# Replacements in a minibinder against a GRAM domain-containing protein

The target is a GRAM domain-containing protein from Thermoplasmata.

Target sequence: MIELEKGERVMLEKSANLRGAHRKVPGTLTITNRKLHFIPFLSHRSVTVCMEDIAGVEFVNGLIKKMKVTTEDREYVFSIREAAHVVSLVKALIGSPQDL

Starting minibinder: SDDSDLRITVTDKDDKDDKEYDWLVLDKKKDKDGDVTATIPIVGAPEGTLVEVKATADGYDDVKVTKKQKDDGTFKFKMKKN

Backbone model:
Amino acid sequence: MIELEKGERVMLEKSANLRGAHRKVPGTLTITNRKLHFIPFLSHRSVTVCMEDIAGVEFVNGLIKKMKVTTEDREYVFSIREAAHVVSLVKALIGSPQDL
Amino acid sequence: SDDSDLRITVTDKDDKDDKEYDWLVLDKKKDKDGDVTATIPIVGAPEGTLVEVKATADGYDDVKVTKKQKDDGTFKFKMKKN
């Protein structure tokens, strides 16, 4: 279960696969106005990427459409239904972290 | 390896070289006994292809199920908690 901070809202929650070292990891991706949070199915570990740490987001077209999220240290590749829409959402959230 | 994460492998049982297929996302439903019903959309396997799904996860019996691919491209299987 994801813990939300004051003013944090869930924008989207979907089943997704995260690319791993030698296989993809199925789980649930939750996108808030502050972060991406991925909880692998049947795992005790989670992955969190704060919006302010995201250097790039791109749609990857192909047989399985993907979202690639790039930080300073690494990239995260998610397979997810309606990936283009999800990419647009994350771009909008990055563009308004100082929505004041 | 030591990974407790759910592993899923999808192979073509008609292919002599055990061709693997990709799959999109896992849709799952856990029941009150902890068993999991899972559905995966398999990519690139024509209808009628004989597909084998193997799935492993800590705390669950291994799955090895072979069925002909449906026209909607999905494969459903159950993971029983041990």
């Amino acid at each position: 279960m994801i813990e939300l901070e004051k003013g944090e809202r869930v924008m989207l929650e979907k089943s997704a696969n995260l690319r791993g070292a030698h296989r993809k990891v199925p789980g649930t991706l939750t996108i808030t106005n502050r972060k991406l949070h991925f909880i692998p199915f049947l795992s005790h570990r989670s992955v969190t990427v704060c919006m302010e740490d995201i250097a790039g987001v791109e749609f990857v077209n192909g047989l399985i459409k993907k979202m690639k999220v790039t930080t300073e240290d690494r990239e995260y590749v998610f397979s997810i239904r309606e990936a283009a829409h999800v990419v647009s959402l994350v771009k909008a959230l990055i563009g308004s972290p100082q929505d004041l | 390896s030591d990974d407790s994460d759910l592993r899923i492998t999808v192979t073509d049982k008609d292919d002599k070289d055990d061709k693997e297929y990709d799959w999109l996302v896992l849709d799952k439903k856990k029941d009150k006994d902890g068993d999991v019903t899972a559905t995966i959309p398999i990519v690139g396997a024509p209808e009628g292809t004989l597909v084998e799904v193997k799935a492993t996860a800590d705390g669950y019996d291994d799955v090895k199920v072979t069925k002909k691919q449906k026209d909607d491209g999905t494969f459903k299987f159950k993971m029983k908690k041990n």

Nothing here has been measured: all structures and all effects on binding are a model's predictions.

## Trial 1

Q: What does D22N+V36T do to the starting binder?

A: The modelled interaction gets much weaker. Beforehand, binder D22 forms a salt bridge with target K24 and rests against target I64, while binder V36 touches target F41. The variant cannot be placed reliably. Losing the charge or making a nonpolar contact polar could each be responsible.

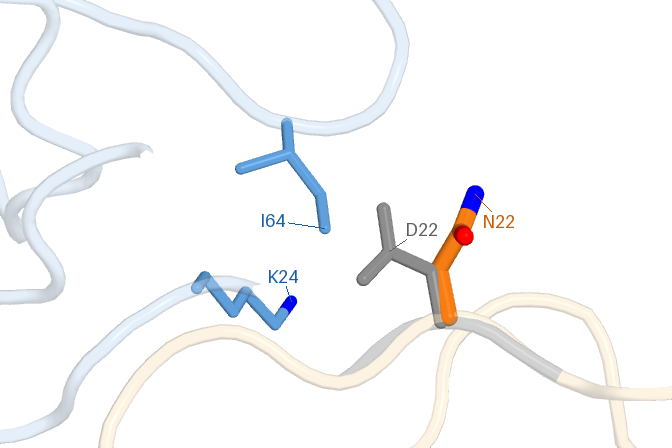
D22N overlaid on the earlier pose near target K24 and I64, with the old side chain gray, the new one orange and target residues blue. Only one of the repeated predictions is pictured each time, with dashes for its possible hydrogen bonds; the text follows the consensus of the predictions, so the two can differ.

## Trial 2

Q: How does W23Q+L26V, in the binder's second strand, compare with the start?

A: The modelled interface deteriorates sharply. Binder W23 originally lies against target N17, K24 and P26, and binder L26 against target P26 and F41. Both replacements offer less nonpolar surface, which may explain why no dependable binding position emerges.

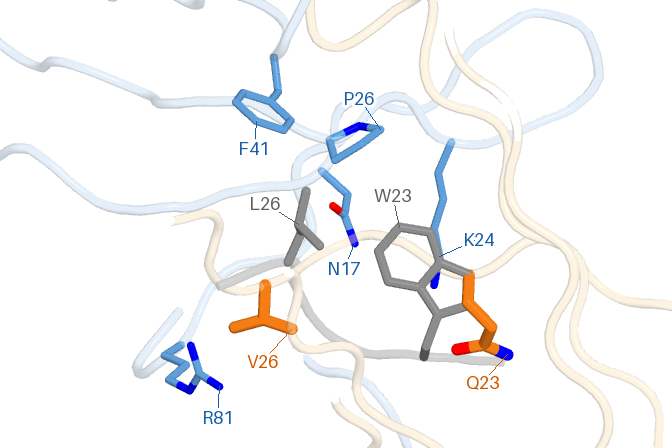
W23Q+L26V superimposed on the earlier pose, with target N17, K24, P26, F41 and R81.

## Trial 3

Q: What follows from R7Y+Y60S in the starting binder?

A: The modelled interaction weakens. Binder R7 starts against the like-charged target R23, and binder Y60 against target L42. Removing a repulsion looks helpful, but losing the ring at 60 may outweigh it. The variant's placement is too uncertain to check this.

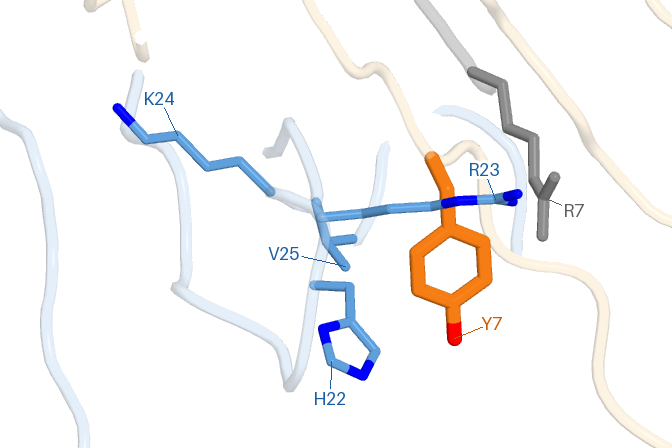
R7Y beside target H22, R23, K24 and V25.

## Trial 4

Q: How does the starting binder respond to L24R alone?

A: Its modelled interaction becomes far weaker. Binder L24, in the second strand, contacts target I64 and makes a backbone hydrogen bond to target N17. With arginine, no convincing complex is predicted. A long, charged side chain probably suits this nonpolar contact poorly.

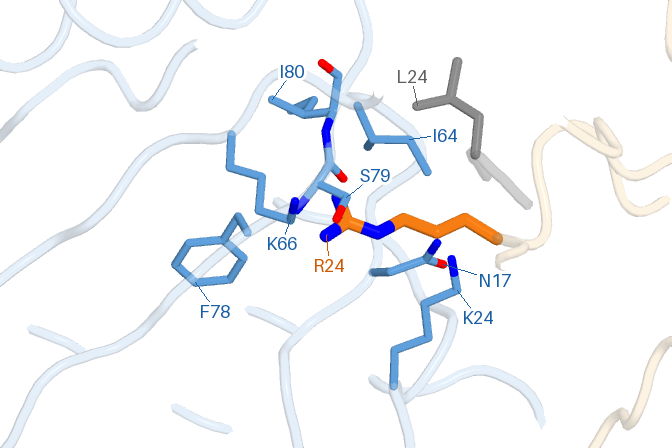
L24R overlaid on the earlier pose among target N17, K24, I64, K66, F78, S79 and I80.

## Trial 5

Q: What is the effect of W23V+V25P on the starting binder?

A: The modelled interface deteriorates. Binder W23 initially covers target N17, K24 and P26, and binder V25 meets target S15 and R81; the new contacts cannot be assigned. Valine removes a broad ring, while proline lacks a backbone NH and tends to distort strands, so either could contribute.

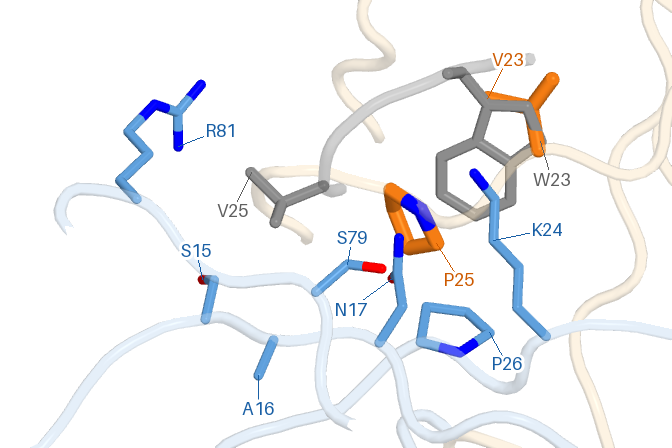
W23V+V25P placed on the earlier pose, with target S15, A16, N17, K24, P26, S79 and R81.

## Trial 6

Q: What happens when a loop of the starting binder receives G44E?

A: The modelled interaction gets stronger, and this becomes the running best. Glycine has no lasting contact, whereas glutamate lies against target L63 and I64, presumably using the nonpolar stem of its side chain.

Elsewhere, binder D22 gains a salt bridge to target K66, and binder W23 and K28 gain hydrogen bonds to target N17 and G27, respectively. Binder L26 leaves target F41, and binder V43 leaves target I64. The benefit may therefore include a wider adjustment of the fit.

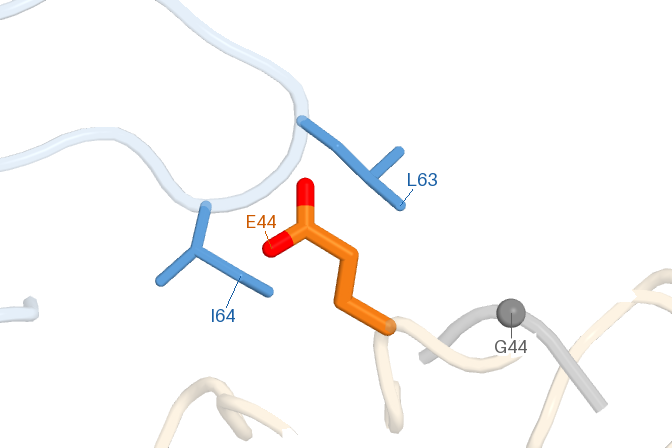
G44E beside target L63 and I64.

## Trial 7

Q: With G44E carried forward, how does D5T+E44F fare?

A: There is a large deterioration in the modelled interface. In the running best, binder D5 hydrogen-bonds to target S43, and binder E44 touches target L63 and I64. Phenylalanine might seem suited to those nonpolar neighbours, yet the variant has no trustworthy placement. Neither replacement can be blamed separately.

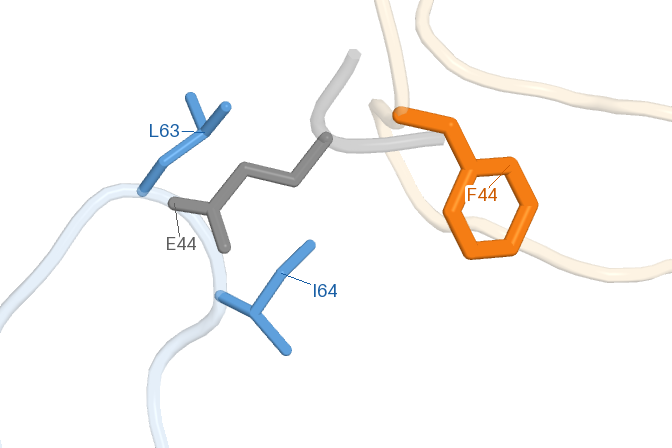
E44F superimposed on the earlier pose, with target L63 and I64.

## Trial 8

Q: What does S1G+P41R do to the running best?

A: The modelled interface improves, and both replacements are kept. Binder position 1 has no stable contact either way. In the third strand, binder P41 grazes target R81, while its replacement grazes target L63.

Binder L24 gains contact with target I80, and binder V43 regains target I64, although binder D22 loses target K66 and binder I42 loses target I64. The benefit may be indirect, since the replaced residues' own contacts explain little.

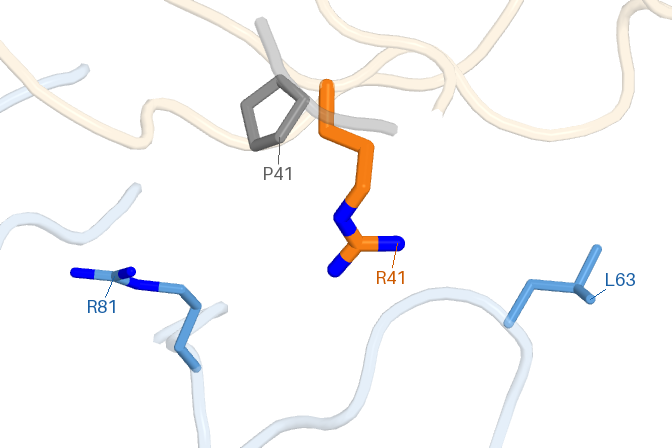
P41R with target L63 and R81.

## Trial 9

Q: How does L26F+K28I, in the binder's second strand, affect the running best?

A: A stronger modelled interaction results, and the pair is carried forward. Binder L26 by now rests against target R81; phenylalanine keeps that contact and adds a backbone hydrogen bond to it. Binder K28 touches target F41, while isoleucine reaches both target F41 and P26.

A branched nonpolar side chain plausibly suits those two rings, though the credit cannot be divided between the replacements. The gain comes despite binder D2 losing a backbone hydrogen bond to target R23 and binder L6 leaving target F41.

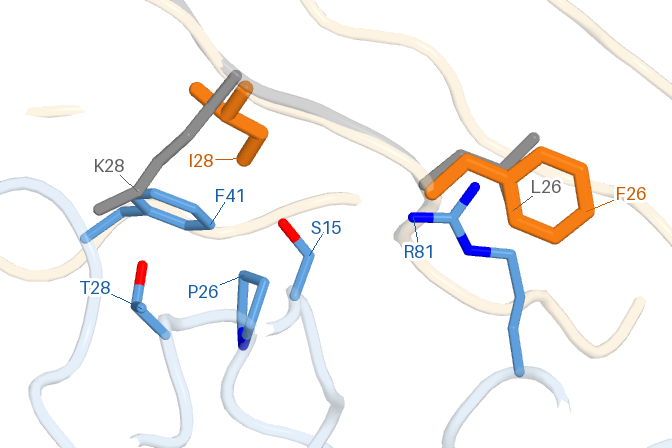
L26F+K28I with target S15, P26, T28, F41 and R81.

## Trial 10

Q: What comes of the binder loop replacements D2N+A57L?

A: The modelled interaction is essentially unchanged, so the running best stays. Binder D2 and A57 only brush target R45 and L42, respectively. The new asparagine makes a backbone hydrogen bond to target R23 and the leucine meets target F41, but binder D5 loses its hydrogen bond to target S43. The changes may cancel.

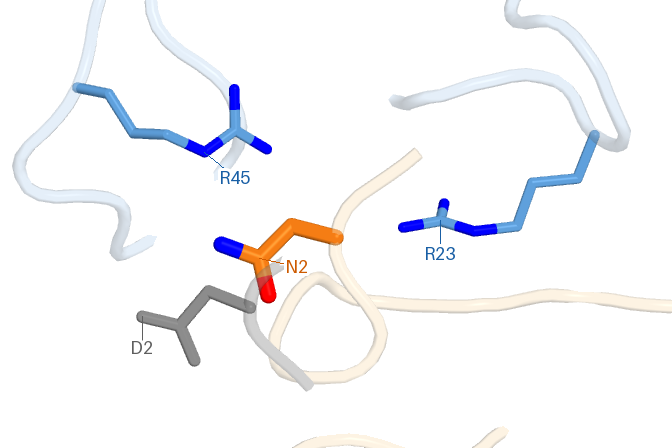
D2N near target R23 and R45.

## Trial 11

Q: How does L6F+V25S compare with the running best?

A: The modelled interface deteriorates greatly. At binder position 6, phenylalanine extends the contact from target P26 to F41 and L42, but drops a backbone hydrogen bond to target R23. At 25, serine adds a hydrogen bond to target N17 but gives up valine's fit against target S15, A16 and P26.

Binder D5 also loses both its polar links, while binder D3 pairs with target R45. The new contacts apparently cannot repay those lost.

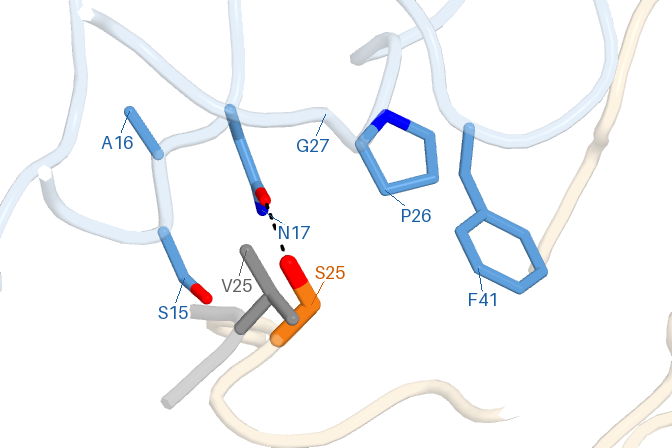
V25S among target S15, A16, N17, P26, G27 and F41.

## Trial 12

Q: What happens when the running best takes V25N+V43W?

A: The modelled interaction is much weaker. Binder N25 keeps valine's neighbours but trades the backbone hydrogen bond with target N17 for bonds to the backbone of target A16 and G27. Binder V43 touches target L63 and I64, whereas tryptophan touches only the latter.

Despite some gains elsewhere, binder L6 and F26 lose backbone hydrogen bonds to target R23 and R81, suggesting a disturbed alignment.

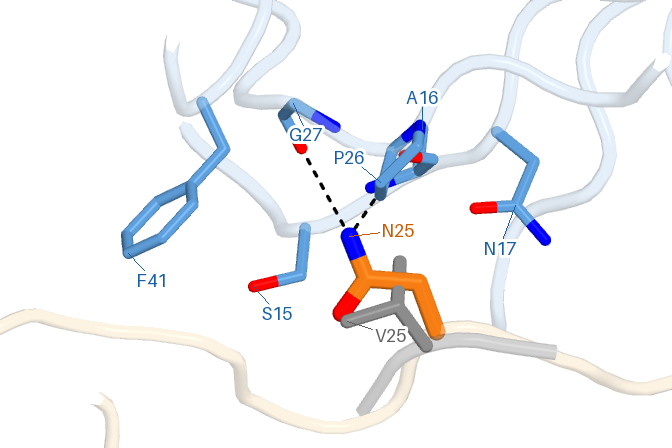
V25N with target S15, A16, N17, P26, G27 and F41.

## Trial 13

Q: What is the result of D27K+E44Y in the binder?

A: The modelled interface deteriorates severely. Binder position 27 still only skims target S15, and position 44 still meets target L63, but binder F26 loses its backbone hydrogen bond to target R81. These contacts hardly explain so large an effect. Removing two negative charges and adding a positive one may be costly near a site rich in arginine.

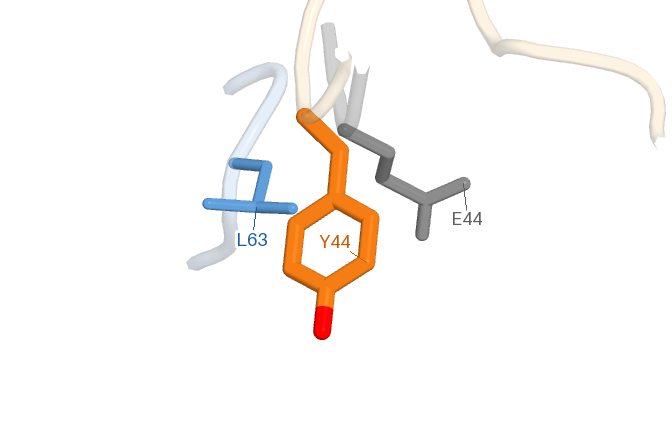
E44Y beside target L63.

## Trial 14

Q: How does the running best respond to D22N+L24H?

A: Its modelled interaction gets weaker. The salt bridge from binder D22 to target K24 becomes a hydrogen bond. Binder L24 nestles among target I64, S79, I80 and R81, of which the more polar histidine retains only I64.

Binder S4 gains hydrogen bonds, but binder D5 and W23 lose theirs. Both the lost charge pairing and the reduced packing plausibly matter.

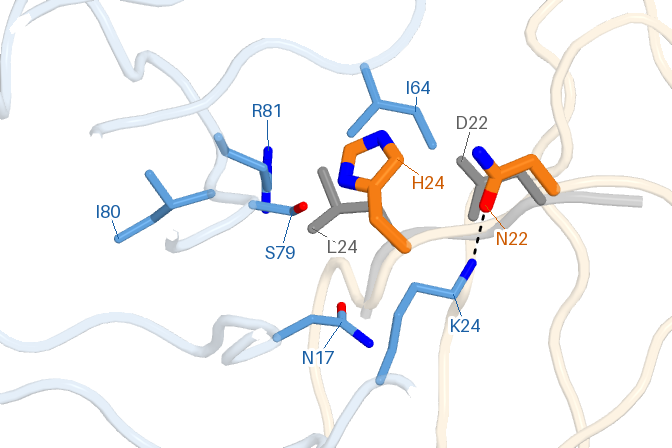
D22N+L24H with target N17, K24, I64, S79, I80 and R81.

## Trial 15

Q: What does L24Y+I28S do in the binder's second strand?

A: It makes the modelled interaction far weaker. Tyrosine keeps only target I64 among leucine's partners, and serine keeps target F41 but loses target P26. Binder D5 also parts from target S43, and binder W23 from target N17, despite new contacts at binder D3 and L6. One replacement may be too bulky for its site and the other too small.

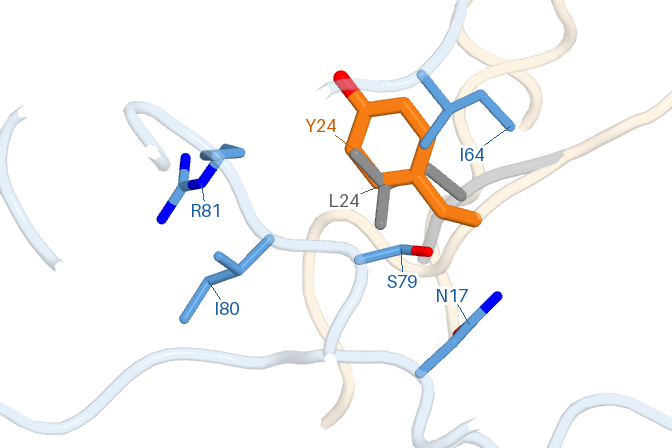
L24Y among target N17, I64, S79, I80 and R81.

## Trial 16

Q: How does S4T+L24F fare against the running best?

A: The modelled interface deteriorates markedly. Binder position 4 loses only a glancing contact with target L42. At 24, phenylalanine retains target I64, S79 and R81 but misses I80. Neighbouring binder W23 loses its backbone hydrogen bond to target N17 and its contact with target P26. The ring may displace the strand, although this trial does not isolate it.

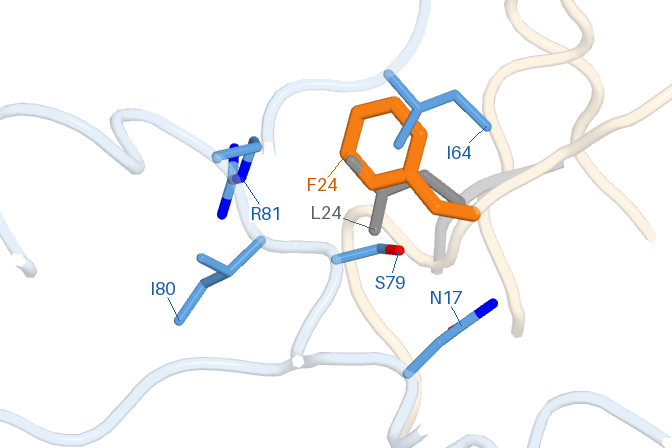
L24F with target N17, I64, S79, I80 and R81.

## Trial 17

Q: What follows from L24I+E44S in the running best?

A: The modelled interaction weakens. Isoleucine at binder position 24 preserves contact with target I64, S79 and I80 but loses R81. Serine at 44 scarcely reaches target L63, against which glutamate rests. Altered branching, shorter reach or both may account for the decline.

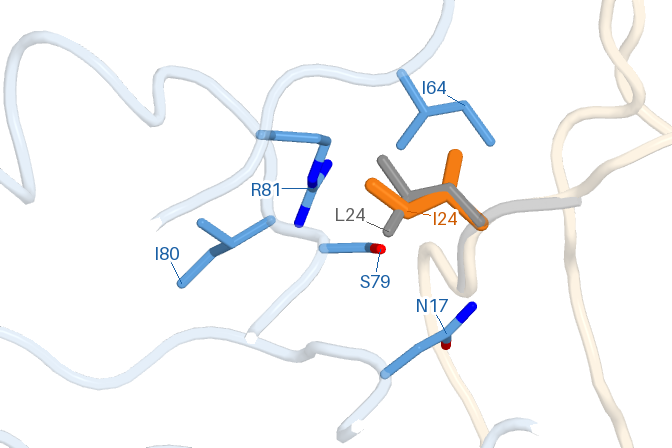
L24I beside target N17, I64, S79, I80 and R81.

## The overall best and what the target wants

The best design comes from trial 9 and carries S1G+L26F+K28I+P41R+G44E. Its modelled interaction is far stronger than that of the start, and its interface is predicted with confidence.

Final sequence: GDDSDLRITVTDKDDKDDKEYDWLVFDIKKDKDGDVTATIRIVEAPEGTLVEVKATADGYDDVKVTKKQKDDGTFKFKMKKN

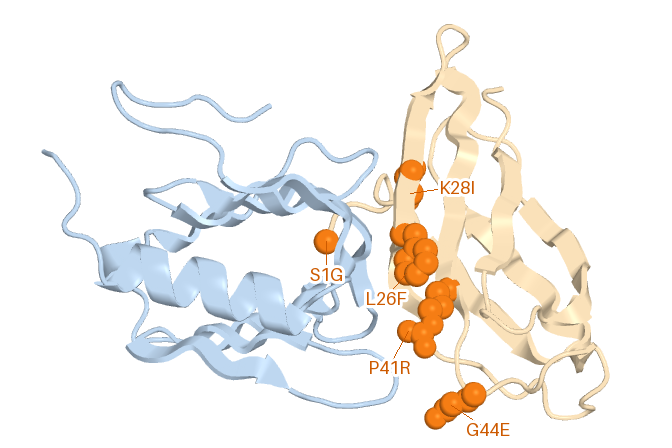
The whole final complex, with the target pale blue, the binder pale orange and side chains that differ from the start as orange spheres.

The predictions favor an interface built on the binder's second strand, combining nonpolar side chains with backbone hydrogen bonds to target N17 and R81. Binder W23 spreads a broad ring over target N17, K24 and P26, and compact binder V25 fits against target S15, A16 and P26. At binder position 24, leucine fits among target I64, S79, I80 and R81, and every variant replacing it fares worse. Binder F26 and I28 are favored as a pair, the first against target R81 and the second against target P26 and F41.

Around this strand, the predictions favor keeping acidic binder D5 and D22 opposite target R23 and K24. Binder V43 and E44 cover the target loop bearing L63 and I64, and in the final model binder R41 hydrogen-bonds to that loop's backbone.

The predictions disfavor charge or rings at binder position 24, smaller side chains at 23, polar residues or proline at 25, neutralizing 5 or 22, and aromatics at 43 or 44. Only L24R and G44E are tested alone, so the other preferences are inferred from paired replacements.